# Mutating a nanobody against a DUF86 protein from Thermosphaera aggregans

The starting design was a 120-residue nanobody (VHH) aimed at a DUF86 domain-containing protein from Thermosphaera aggregans. All structures here were computed, and every verdict on binding is a prediction from a modeled interface, not a measurement.

Target sequence: MLDVSEKIISRATDLTNLLMLKYITMLEDLKVYEAEVESSDMSPEDKEATLSMINLLKNIVVKEIYSLAAEGLFNGNNAHEGVTF

Starting nanobody: EVQLVESGGGLVQAGGSLRLSCAASGFSLSGGFVYWYRQAPGKEREWVAAIYPGDNTNYADSVKGRFTISRDNSKNTVYLQMNSLKPEDTAVYYCNVHIITDDPDVDSYWGQGTQVTVSS

The two are predicted to dock like this:
């Protein structure tokens, strides 16, 4: 029972890493979608509106990536020390 | 020319140590998200360790306490120190880097891999 917090912290760091990779994949996907919009038959007005929305989403995703990177749960071999709040 | 090259693999007895290097040329690892993966024959590639901007690190459960990832920006290189090696650590080890640019966009790179073989 005394090692339950260690198991929870270990699981949390694994899930956080998986979430980080999902956000990076989302950013890659948004890059692909951006290129598809640019090469499409959409009107210039519609392209501009759509690309602005894609750029907003890219900025949101990047913000989440750096927020996760700054979490103390990521501190290496001493991950439990990073959760000493 | 853009390159990401792993080195430092080899044959080692169980309980031994190796240090892998992942050296970048043609782009900077500074501020990058650097991952080590491994793939044993007939198995899927699995994540091993990561180092993020700001040098926070993360490890798979199977290697925690035995492996240490670190970055030396002056040499544009990331290391994986592998201690207390076990036969189940035998695999090809790959370095994977993601660089986020100001657009923002992401550039992603893979090395060719370096073999690690741990004999019992």
């Amino acid at each position: 029972m005394l090692d339950v917090s260690e198991k929870i912290i270990s699981r949390a760091t694994d899930l956080t890493n998986l979430l980080m990779l999902k956000y990076i994949t989302m950013l890659e996907d948004l890059k692909v979608y951006e290129a598809e919009v640019e090469s499409s038959d959409m009107s210039p007005e519609d392209k501009e509106a759509t690309l602005s929305m894609i750029n907003l989403l890219k900025n949101i995703v990047v913000k989440e990536i750096y927020s996760l990177a700054a979490e103390g749960l990521f501190n290496g071999n001493n991950a439990h020390e990073g959760v000493t709040f | 020319e853009v390159q990401l090259v792993e080195s430092g693999g080899g044959l080692v007895q169980a309980g031994g140590s190796l240090r892998l290097s992942c050296a970048a040329s043609g782009f900077s690892l500074s501020g990058g998200f650097v991952y080590w993966y491994r793939q044993a024959p007939g198995k899927e590639r699995e994540w091993v360790a990561a180092i993020y901007p700001g040098d926070n690190t993360n490890y798979a459960d199977s290697v925690k306490g035995r492996f240490t990832i670190s970055r030396d920006n002056s040499k544009n290189t990331v290391y994986l120190q592998m201690n207390s090696l076990k036969p189940e650590d035998t695999a090809v080890y790959y370095c994977n880097v993601h660089i986020i640019t100001d657009d923002p966009d992401v550039d992603s790179y893979w090395g060719q891999g370096t073999q690690v073989t741990v004999s019992s």

Numbering is sequential along each chain, not an antibody scheme. The nanobody lay across a helical surface, with its Phe33, Tyr52 and Ile100 covering a hydrophobic patch around target Met20, Ile65 and Tyr66. CDR2 reached toward target Asn17, while the acidic CDR3 met target Lys31 and Lys58.

Each candidate was made by mutating the best nanobody so far, called the template, and was compared with it.

## 1. Y59G, I100Y

In CDR2, Tyr59 grazed target Asp14. In CDR3, Ile100 nestled against target Leu27, Val62, Ile65 and Tyr66.

Bottom line on this pair: poorer predicted binding. The nanobody adopted a different pose, with Tyr100 keeping only target Val62 and Gly59 brushing target Phe85. Tyrosine may have been too bulky for the isoleucine's niche, though the glycine could also have contributed.

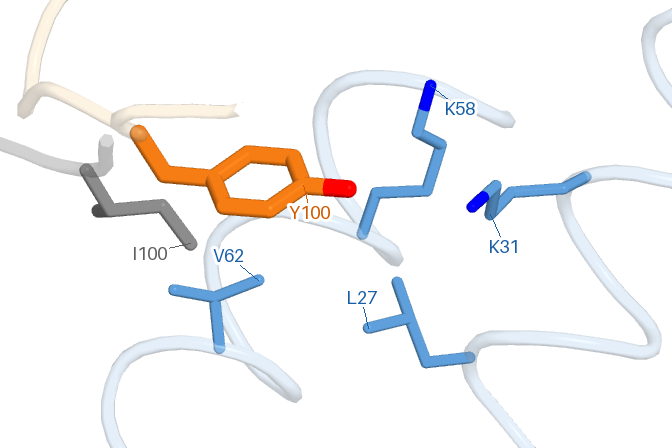
I100Y near target Leu27, Lys31, Lys58 and Val62, with the old binder laid onto the new pose (old side chain gray, new orange, target blue). These views use one predicted model apiece and draw its polar contacts as dashes; the discussion ignores those that don't recur across predictions.

## 2. Y52T, P53K

Tyr52 hydrogen-bonded to target Asn17 and rested on Met20, Ala69 and Phe74. Its CDR2 neighbor Pro53 leaned on target Tyr66.

Status of these mutations: predicted affinity fell far below the template's. No reliable pose emerged. Threonine probably could not replace the ring's reach, and lysine put a charge beside a hydrophobic surface.

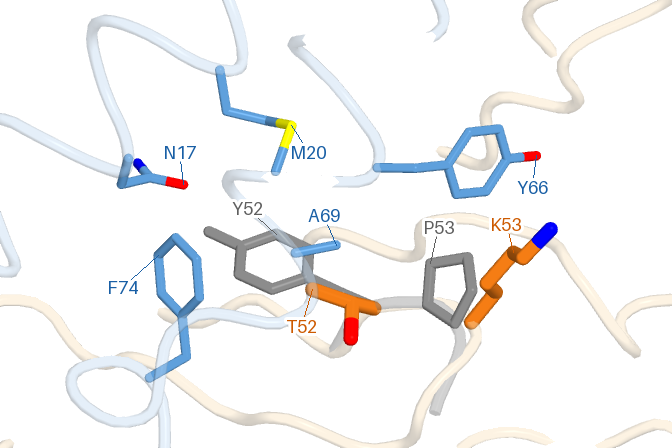
Y52T and P53K laid onto the template's pose, near target Asn17, Met20, Tyr66 and Ala69.

## 3. N58R, P104A

CDR2's Asn58 hydrogen-bonded to the target's Thr13 backbone and touched Phe74. CDR3's Pro104 contacted target Lys58, Asn59 and Val62.

With both mutations, the complex was predicted to be more stable, and this became the template. Arg58 lay against target Asn17 and hydrogen-bonded to the Glu71 backbone, while Ala104 kept only target Lys58. Arginine's reach may have helped, but neither mutation was tested alone.

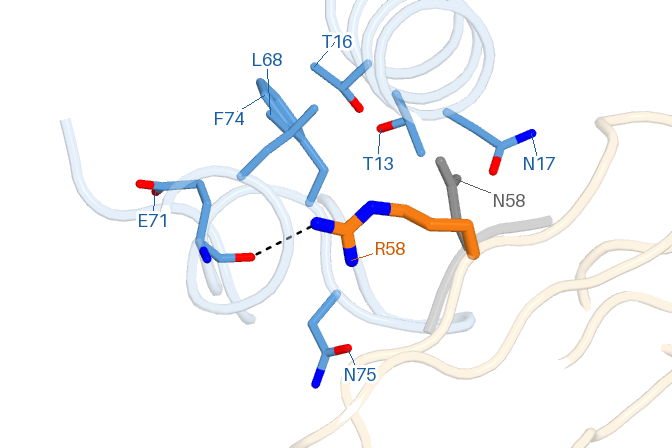
N58R among target Thr13, Asn17, Glu71 and Phe74.

## 4. F33D, Y59W

CDR1's Phe33 sat amid target Met20, Ile24, Ile65, Tyr66 and Ala69. Tyr59 now touched target Gly76.

Bottom line here: much poorer predicted binding. The model could not settle on a placement. Burying a carboxylate among nonpolar side chains is costly, making F33D the likelier cause.

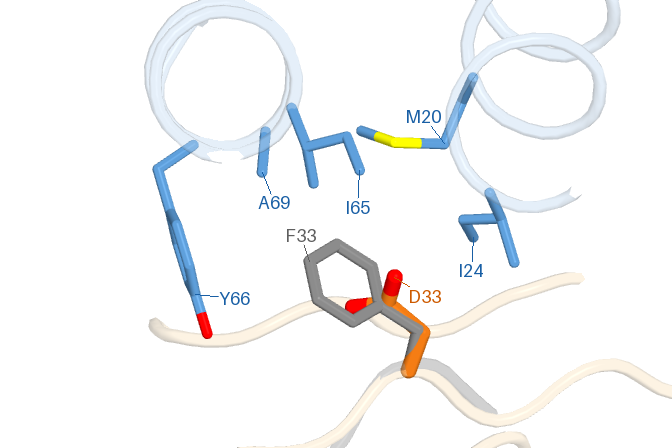
F33D laid onto the template's pose, near target Met20, Ile24, Ile65 and Tyr66.

## 5. R58F, Y59V, I100N

Arg58 contacted target Asn17 and Glu71, Tyr59 touched target Gly76, and Ile100 occupied its hydrophobic niche.

Status of the trio: computed affinity dropped sharply from the template's. The pose was uncertain. Phenylalanine cannot make arginine's hydrogen bond, and asparagine plausibly suited target Leu27 and Val62 poorly.

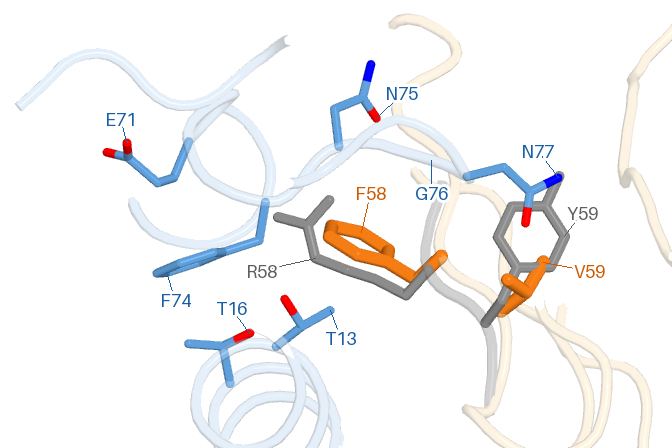
R58F and Y59V laid onto the template's pose, near target Thr16, Glu71 and Gly76.

## 6. P53M, N56S, D103Y

Pro53 rested on target Tyr66, and CDR2's Asn56 hydrogen-bonded to the target backbone from Ala69 to Glu71. CDR3's Asp103 only skimmed target Lys58.

Given these mutations, the complex was expected to be less stable. Met53 kept target Tyr66, and Tyr103's backbone bonded to target Lys58. Ser56 merely brushed target Ala69, and the hydrogen bonds from binder Thr57 and Arg58 vanished. CDR2 may have loosened, though the responsible mutation was unclear.

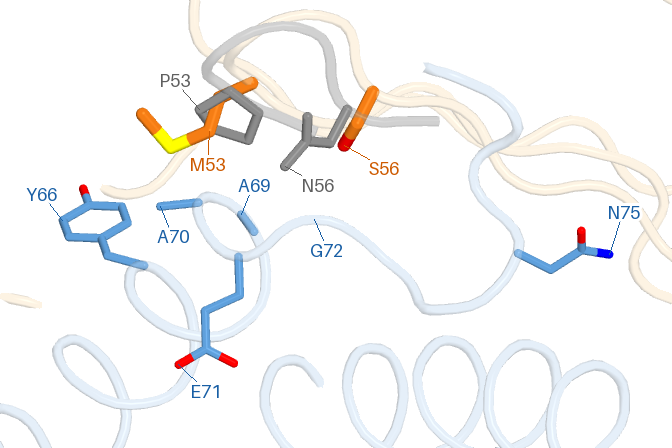
N56S and P53M near target Tyr66, Ala69, Ala70 and Glu71.

## 7. F33G, S108T

Phe33 filled the hydrophobic patch, while CDR3's Ser108 hydrogen-bonded to target Glu28.

Bottom line on these two: far weaker modeled binding. Thr108 kept that bond, but the pose shifted. Gly33 only grazed target Thr84 and Phe85, and binder Tyr52 left target Met20 and Ala69. Removing the ring probably took away an anchor.

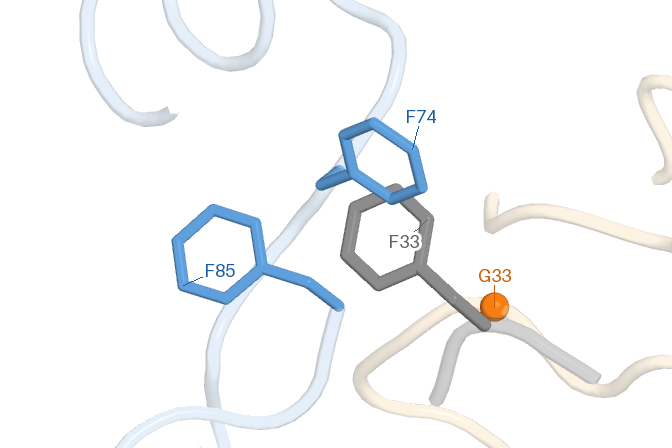
F33G near target Phe74 and Phe85, with the old binder laid onto the new pose.

## 8. N56G, H98Y, S108R

Asn56 bonded to the target backbone around Ala70. In CDR3, His98 touched target Ile24 and Ser108 bonded to target Glu28.

Status of this set: predicted affinity improved over the template, which it replaced. Tyr98 stayed on target Ile24, and Arg108 lay along target Glu28 in a salt bridge. The charge pair and larger ring are plausible contributors, though neither was isolated. Gly56 had no lasting contact, so the asparagine's bonds were apparently dispensable, and their loss alone is a doubtful explanation for candidate 6.

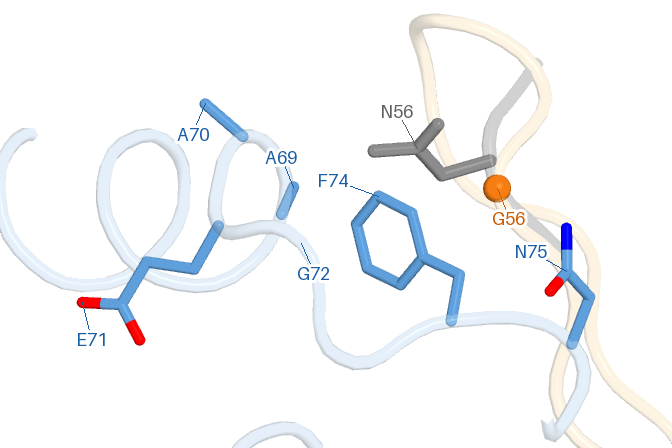
N56G near target Ala69, Ala70, Glu71 and Asn75.

## 9. Y52N, P53F, T57I, R108M

Tyr52 engaged target Asn17, Met20 and Ala69, Pro53 touched target Tyr66, and Arg108 paired with target Glu28. CDR2's Thr57 had no consistent partner.

With all four mutations, the modeled complex was much less stable. No dependable pose was found. Losing both the tyrosine ring and the arginine's charge probably weakened separate parts of the interface.

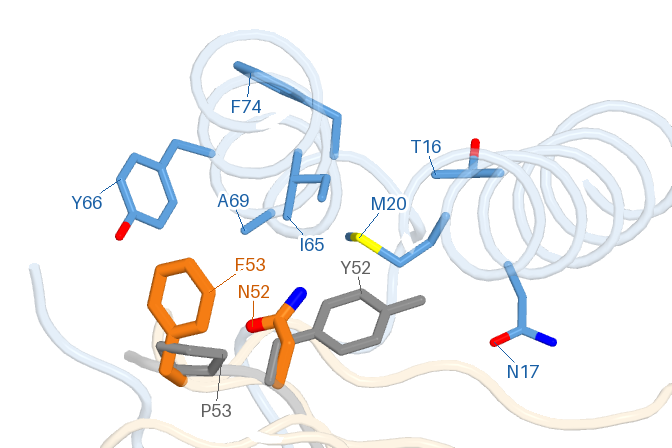
Y52N and P53F near target Asn17, Met20, Tyr66 and Ala69.

## 10. G31L, R58K, D107S

CDR1's Gly31 brushed target Tyr66, Arg58 lay on target Thr16 and Asn17, and CDR3's Asp107 formed a salt bridge with target Lys31.

Bottom line on the three: poorer predicted binding. The new leucine and lysine kept their predecessors' contacts, but Ser107 lost the bridge. Binder Asp105 switched from target Lys58 to Lys31, suggesting that one acid could not serve both lysines.

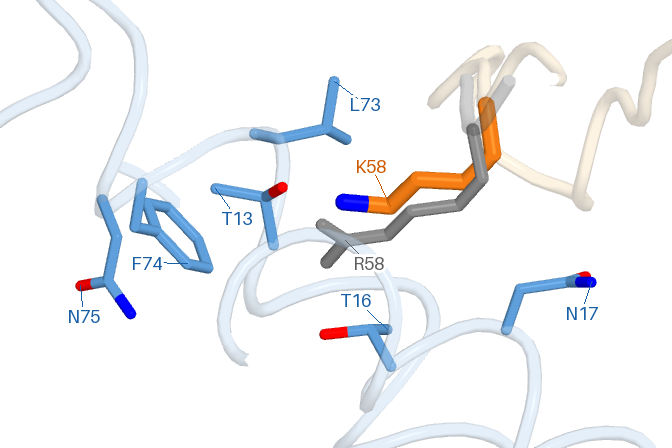
R58K near target Thr13, Thr16 and Asn17.

## 11. D55E, R58H, T101D, D102E

Arg58 rested on target Thr16 and Asn17. Asp55 in CDR2, and Thr101 and Asp102 in CDR3, made no persistent target contact.

Status of this combination: predicted affinity rose above the template's, and it was carried forward. His58 kept the same partners, the new acids found none, and binder Ile100 lost target Tyr66. The contacts do not explain the gain.

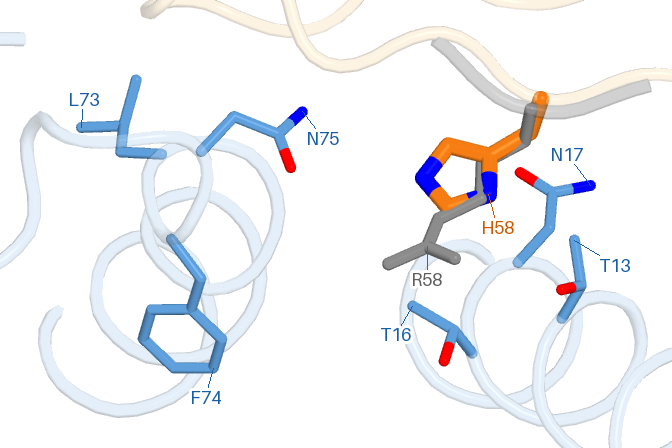
R58H near target Thr13, Thr16 and Asn17.

## 12. A50T, H58T, D107Q

CDR2's Ala50 skimmed target Asn17, His58 touched target Thr16 and Asn17, and Asp107 paired with target Lys31.

Once these were introduced, the complex was predicted to be far less stable. Thr50 hydrogen-bonded to target Asn17, but binder Tyr35 lost its own bond there. Thr58 touched target Thr13, Asn17 and Phe74. Gln107 found no partner, and although binder Asp105 picked up target Lys31, Val106 lost its backbone bond to it. Disruption around Asn17, Lys31 or both may have been responsible.

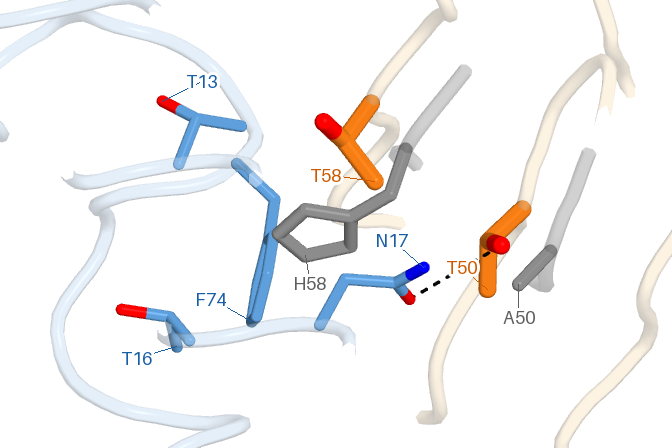
H58T and A50T near target Thr13, Thr16, Asn17 and Phe74.

## 13. Y35T, Y98F

CDR1's Tyr35 hydrogen-bonded to target Asn17 and leaned on Leu21. Tyr98 covered target Ile24.

Bottom line on this pair: much weaker computed binding. Phe98 retained target Ile24, whereas Thr35 lost the hydrogen bond and scarcely reached target Leu21. The shorter side chain at 35 was the likelier problem.

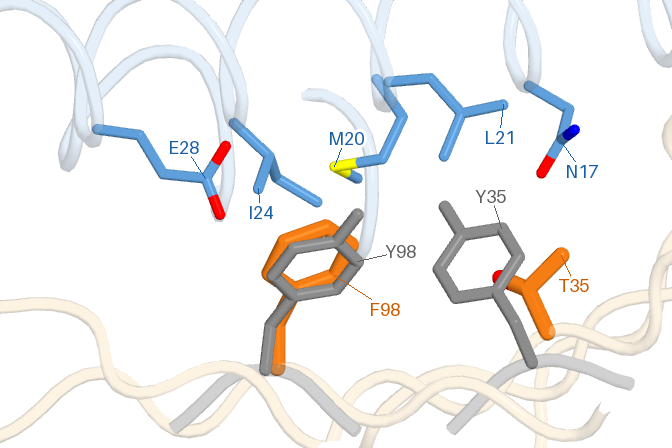
Y35T and Y98F near target Asn17, Leu21 and Ile24.

## 14. F33H, Y59F

Phe33 contacted target Met20, Ile24, Ile65 and Tyr66, while Tyr59 grazed target Asp14.

Status of the two: predicted affinity was greatly diminished against the template. Phe59 behaved as before, but His33 held only target Met20 and Ile24. Binder Tyr35 lost its bond to target Asn17, and Pro53 left target Tyr66. A smaller, more polar ring apparently could not span the patch.

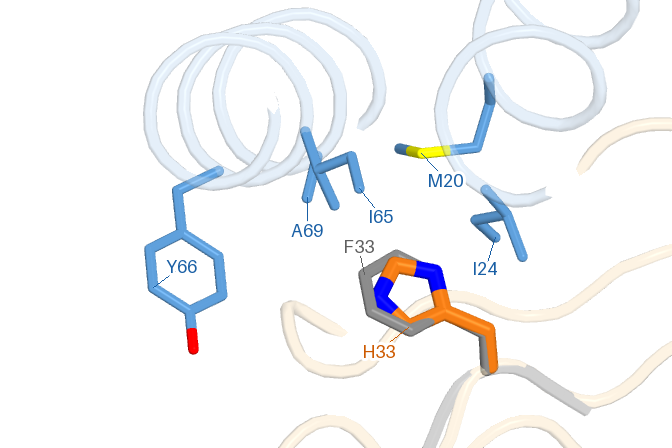
F33H near target Met20, Ile24, Ile65 and Tyr66.

## 15. Y35R, Y52G, Y59L, V106I

Tyr35 and Tyr52 both bonded to target Asn17, and Tyr59 brushed target Asp14. CDR3's Val106 sat against target Leu27 and Glu28, its backbone bonded to target Lys31.

With these in place, the complex was expected to be much less stable. The model gave no trustworthy pose, plausibly because both tyrosines flanking target Asn17 were gone.

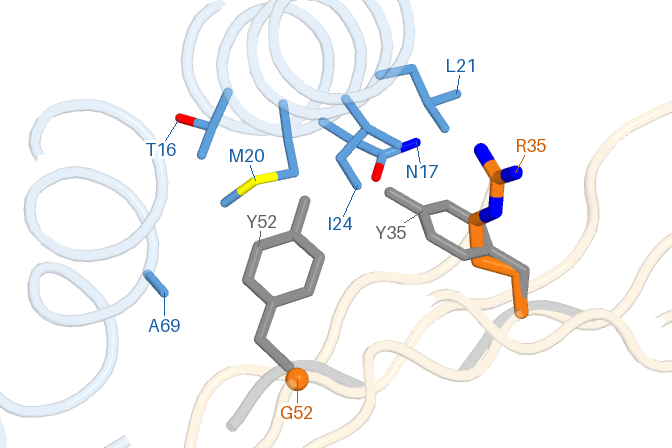
Y35R and Y52G laid onto the template's pose, near target Asn17, Met20 and Leu21.

## 16. Y52F, G56E, D105S, R108K

Tyr52 engaged target Asn17, Met20 and Ala69, and Gly56 skimmed target Gly72. Asp105 bridged to target Lys58, though close to the like-charged Glu34, and Arg108 paired with target Glu28.

Bottom line on this set: far poorer predicted binding. Lys108 preserved its bridge and Glu56 touched target Gly72, but Phe52 kept only target Met20 and Ser105 lost its charge pair. The missing hydroxyl and carboxylate could both have mattered.

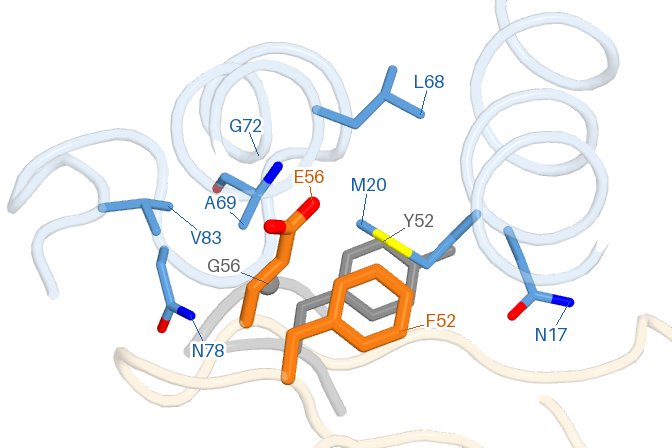
Y52F and G56E near target Asn17, Met20, Ala69 and Gly72.

## 17. F33L, Y52P, G54R, A104P

Phe33 and Tyr52 covered the patch around target Met20. CDR2's Gly54 grazed target Leu73, and Ala104 touched target Lys58.

Status of these four: modeled affinity sank well below the template's. No clear pose formed. The starting design had accommodated Pro104, so suspicion falls more on losing both aromatic rings.

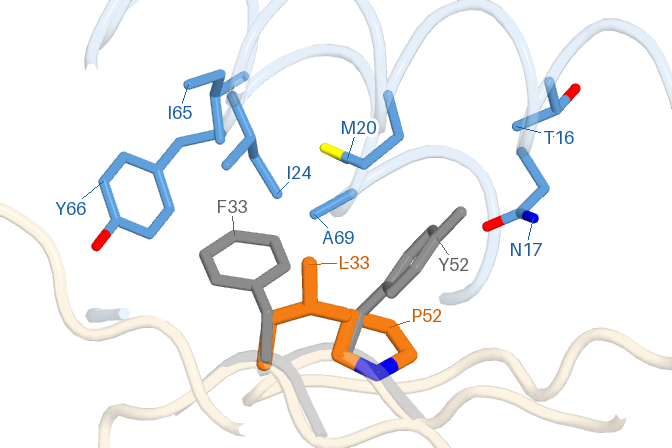
F33L and Y52P laid onto the template's pose, near target Asn17, Met20, Ile65 and Tyr66.

## 18. Y35D, Y52L, Y98I

Tyr35 and Tyr52 bonded to target Asn17 while resting on Leu21 and Met20, respectively. Tyr98 lay on target Ile24.

With all three replaced, the predicted complex was far less stable. Leu52 and Ile98 kept the nonpolar contacts, but Asp35 hardly reached target Leu21, and neither bond to Asn17 survived. Hydrophobic contact alone seemed insufficient.

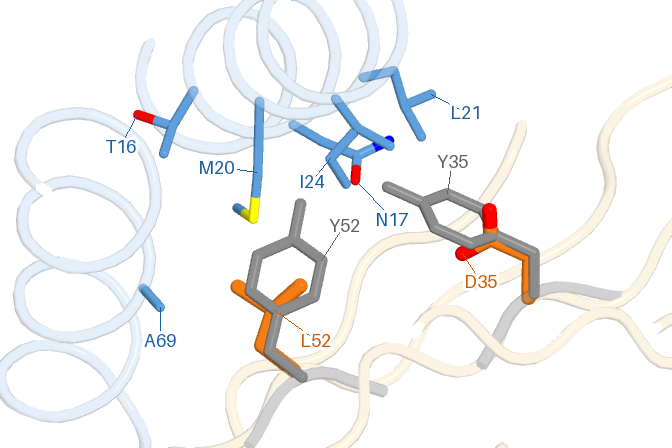
Y52L and Y35D near target Asn17, Met20, Leu21 and Ala69.

## What this target wants from a binder

Candidate 11 was the best overall, with a confidently modeled interface and much stronger predicted binding than the start. It carried D55E, N56G, N58H, H98Y, T101D, D102E, P104A and S108R.

Final nanobody: EVQLVESGGGLVQAGGSLRLSCAASGFSLSGGFVYWYRQAPGKEREWVAAIYPGEGTHYADSVKGRFTISRDNSKNTVYLQMNSLKPEDTAVYYCNVYIIDEDADVDRYWGQGTQVTVSS

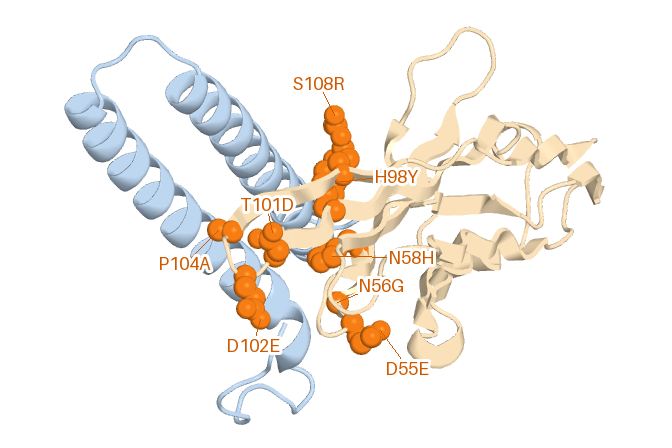
The final complex, with the target pale blue, the binder pale orange and side chains that differ from the start as orange spheres.

The predictions favor an aromatic core. Binder Phe33 spans target Met20, Ile24, Ile65 and Tyr66, while binder Tyr35 and Tyr52 combine nonpolar contact with hydrogen bonds to target Asn17. Every candidate that changed any of these fared far worse, though always with other mutations present. Beside them, the models favor a branched hydrophobe at binder position 100, against target Leu27, Val62 and Ile65, and a ring at 98 over target Ile24.

Along CDR3, they favor complementary charges: binder Asp105 for target Lys58, Asp107 for Lys31 and Arg108 for Glu28. Binder positions 56, 58 and 104 accepted some changes. Position 59 remains unresolved, because its mutations always accompanied one in the hydrophobic core.

The changes the predictions argue against are shrinking the core rings or making them more polar, dropping the hydroxyls that meet target Asn17, and neutralizing the binder acids that face the target's lysines.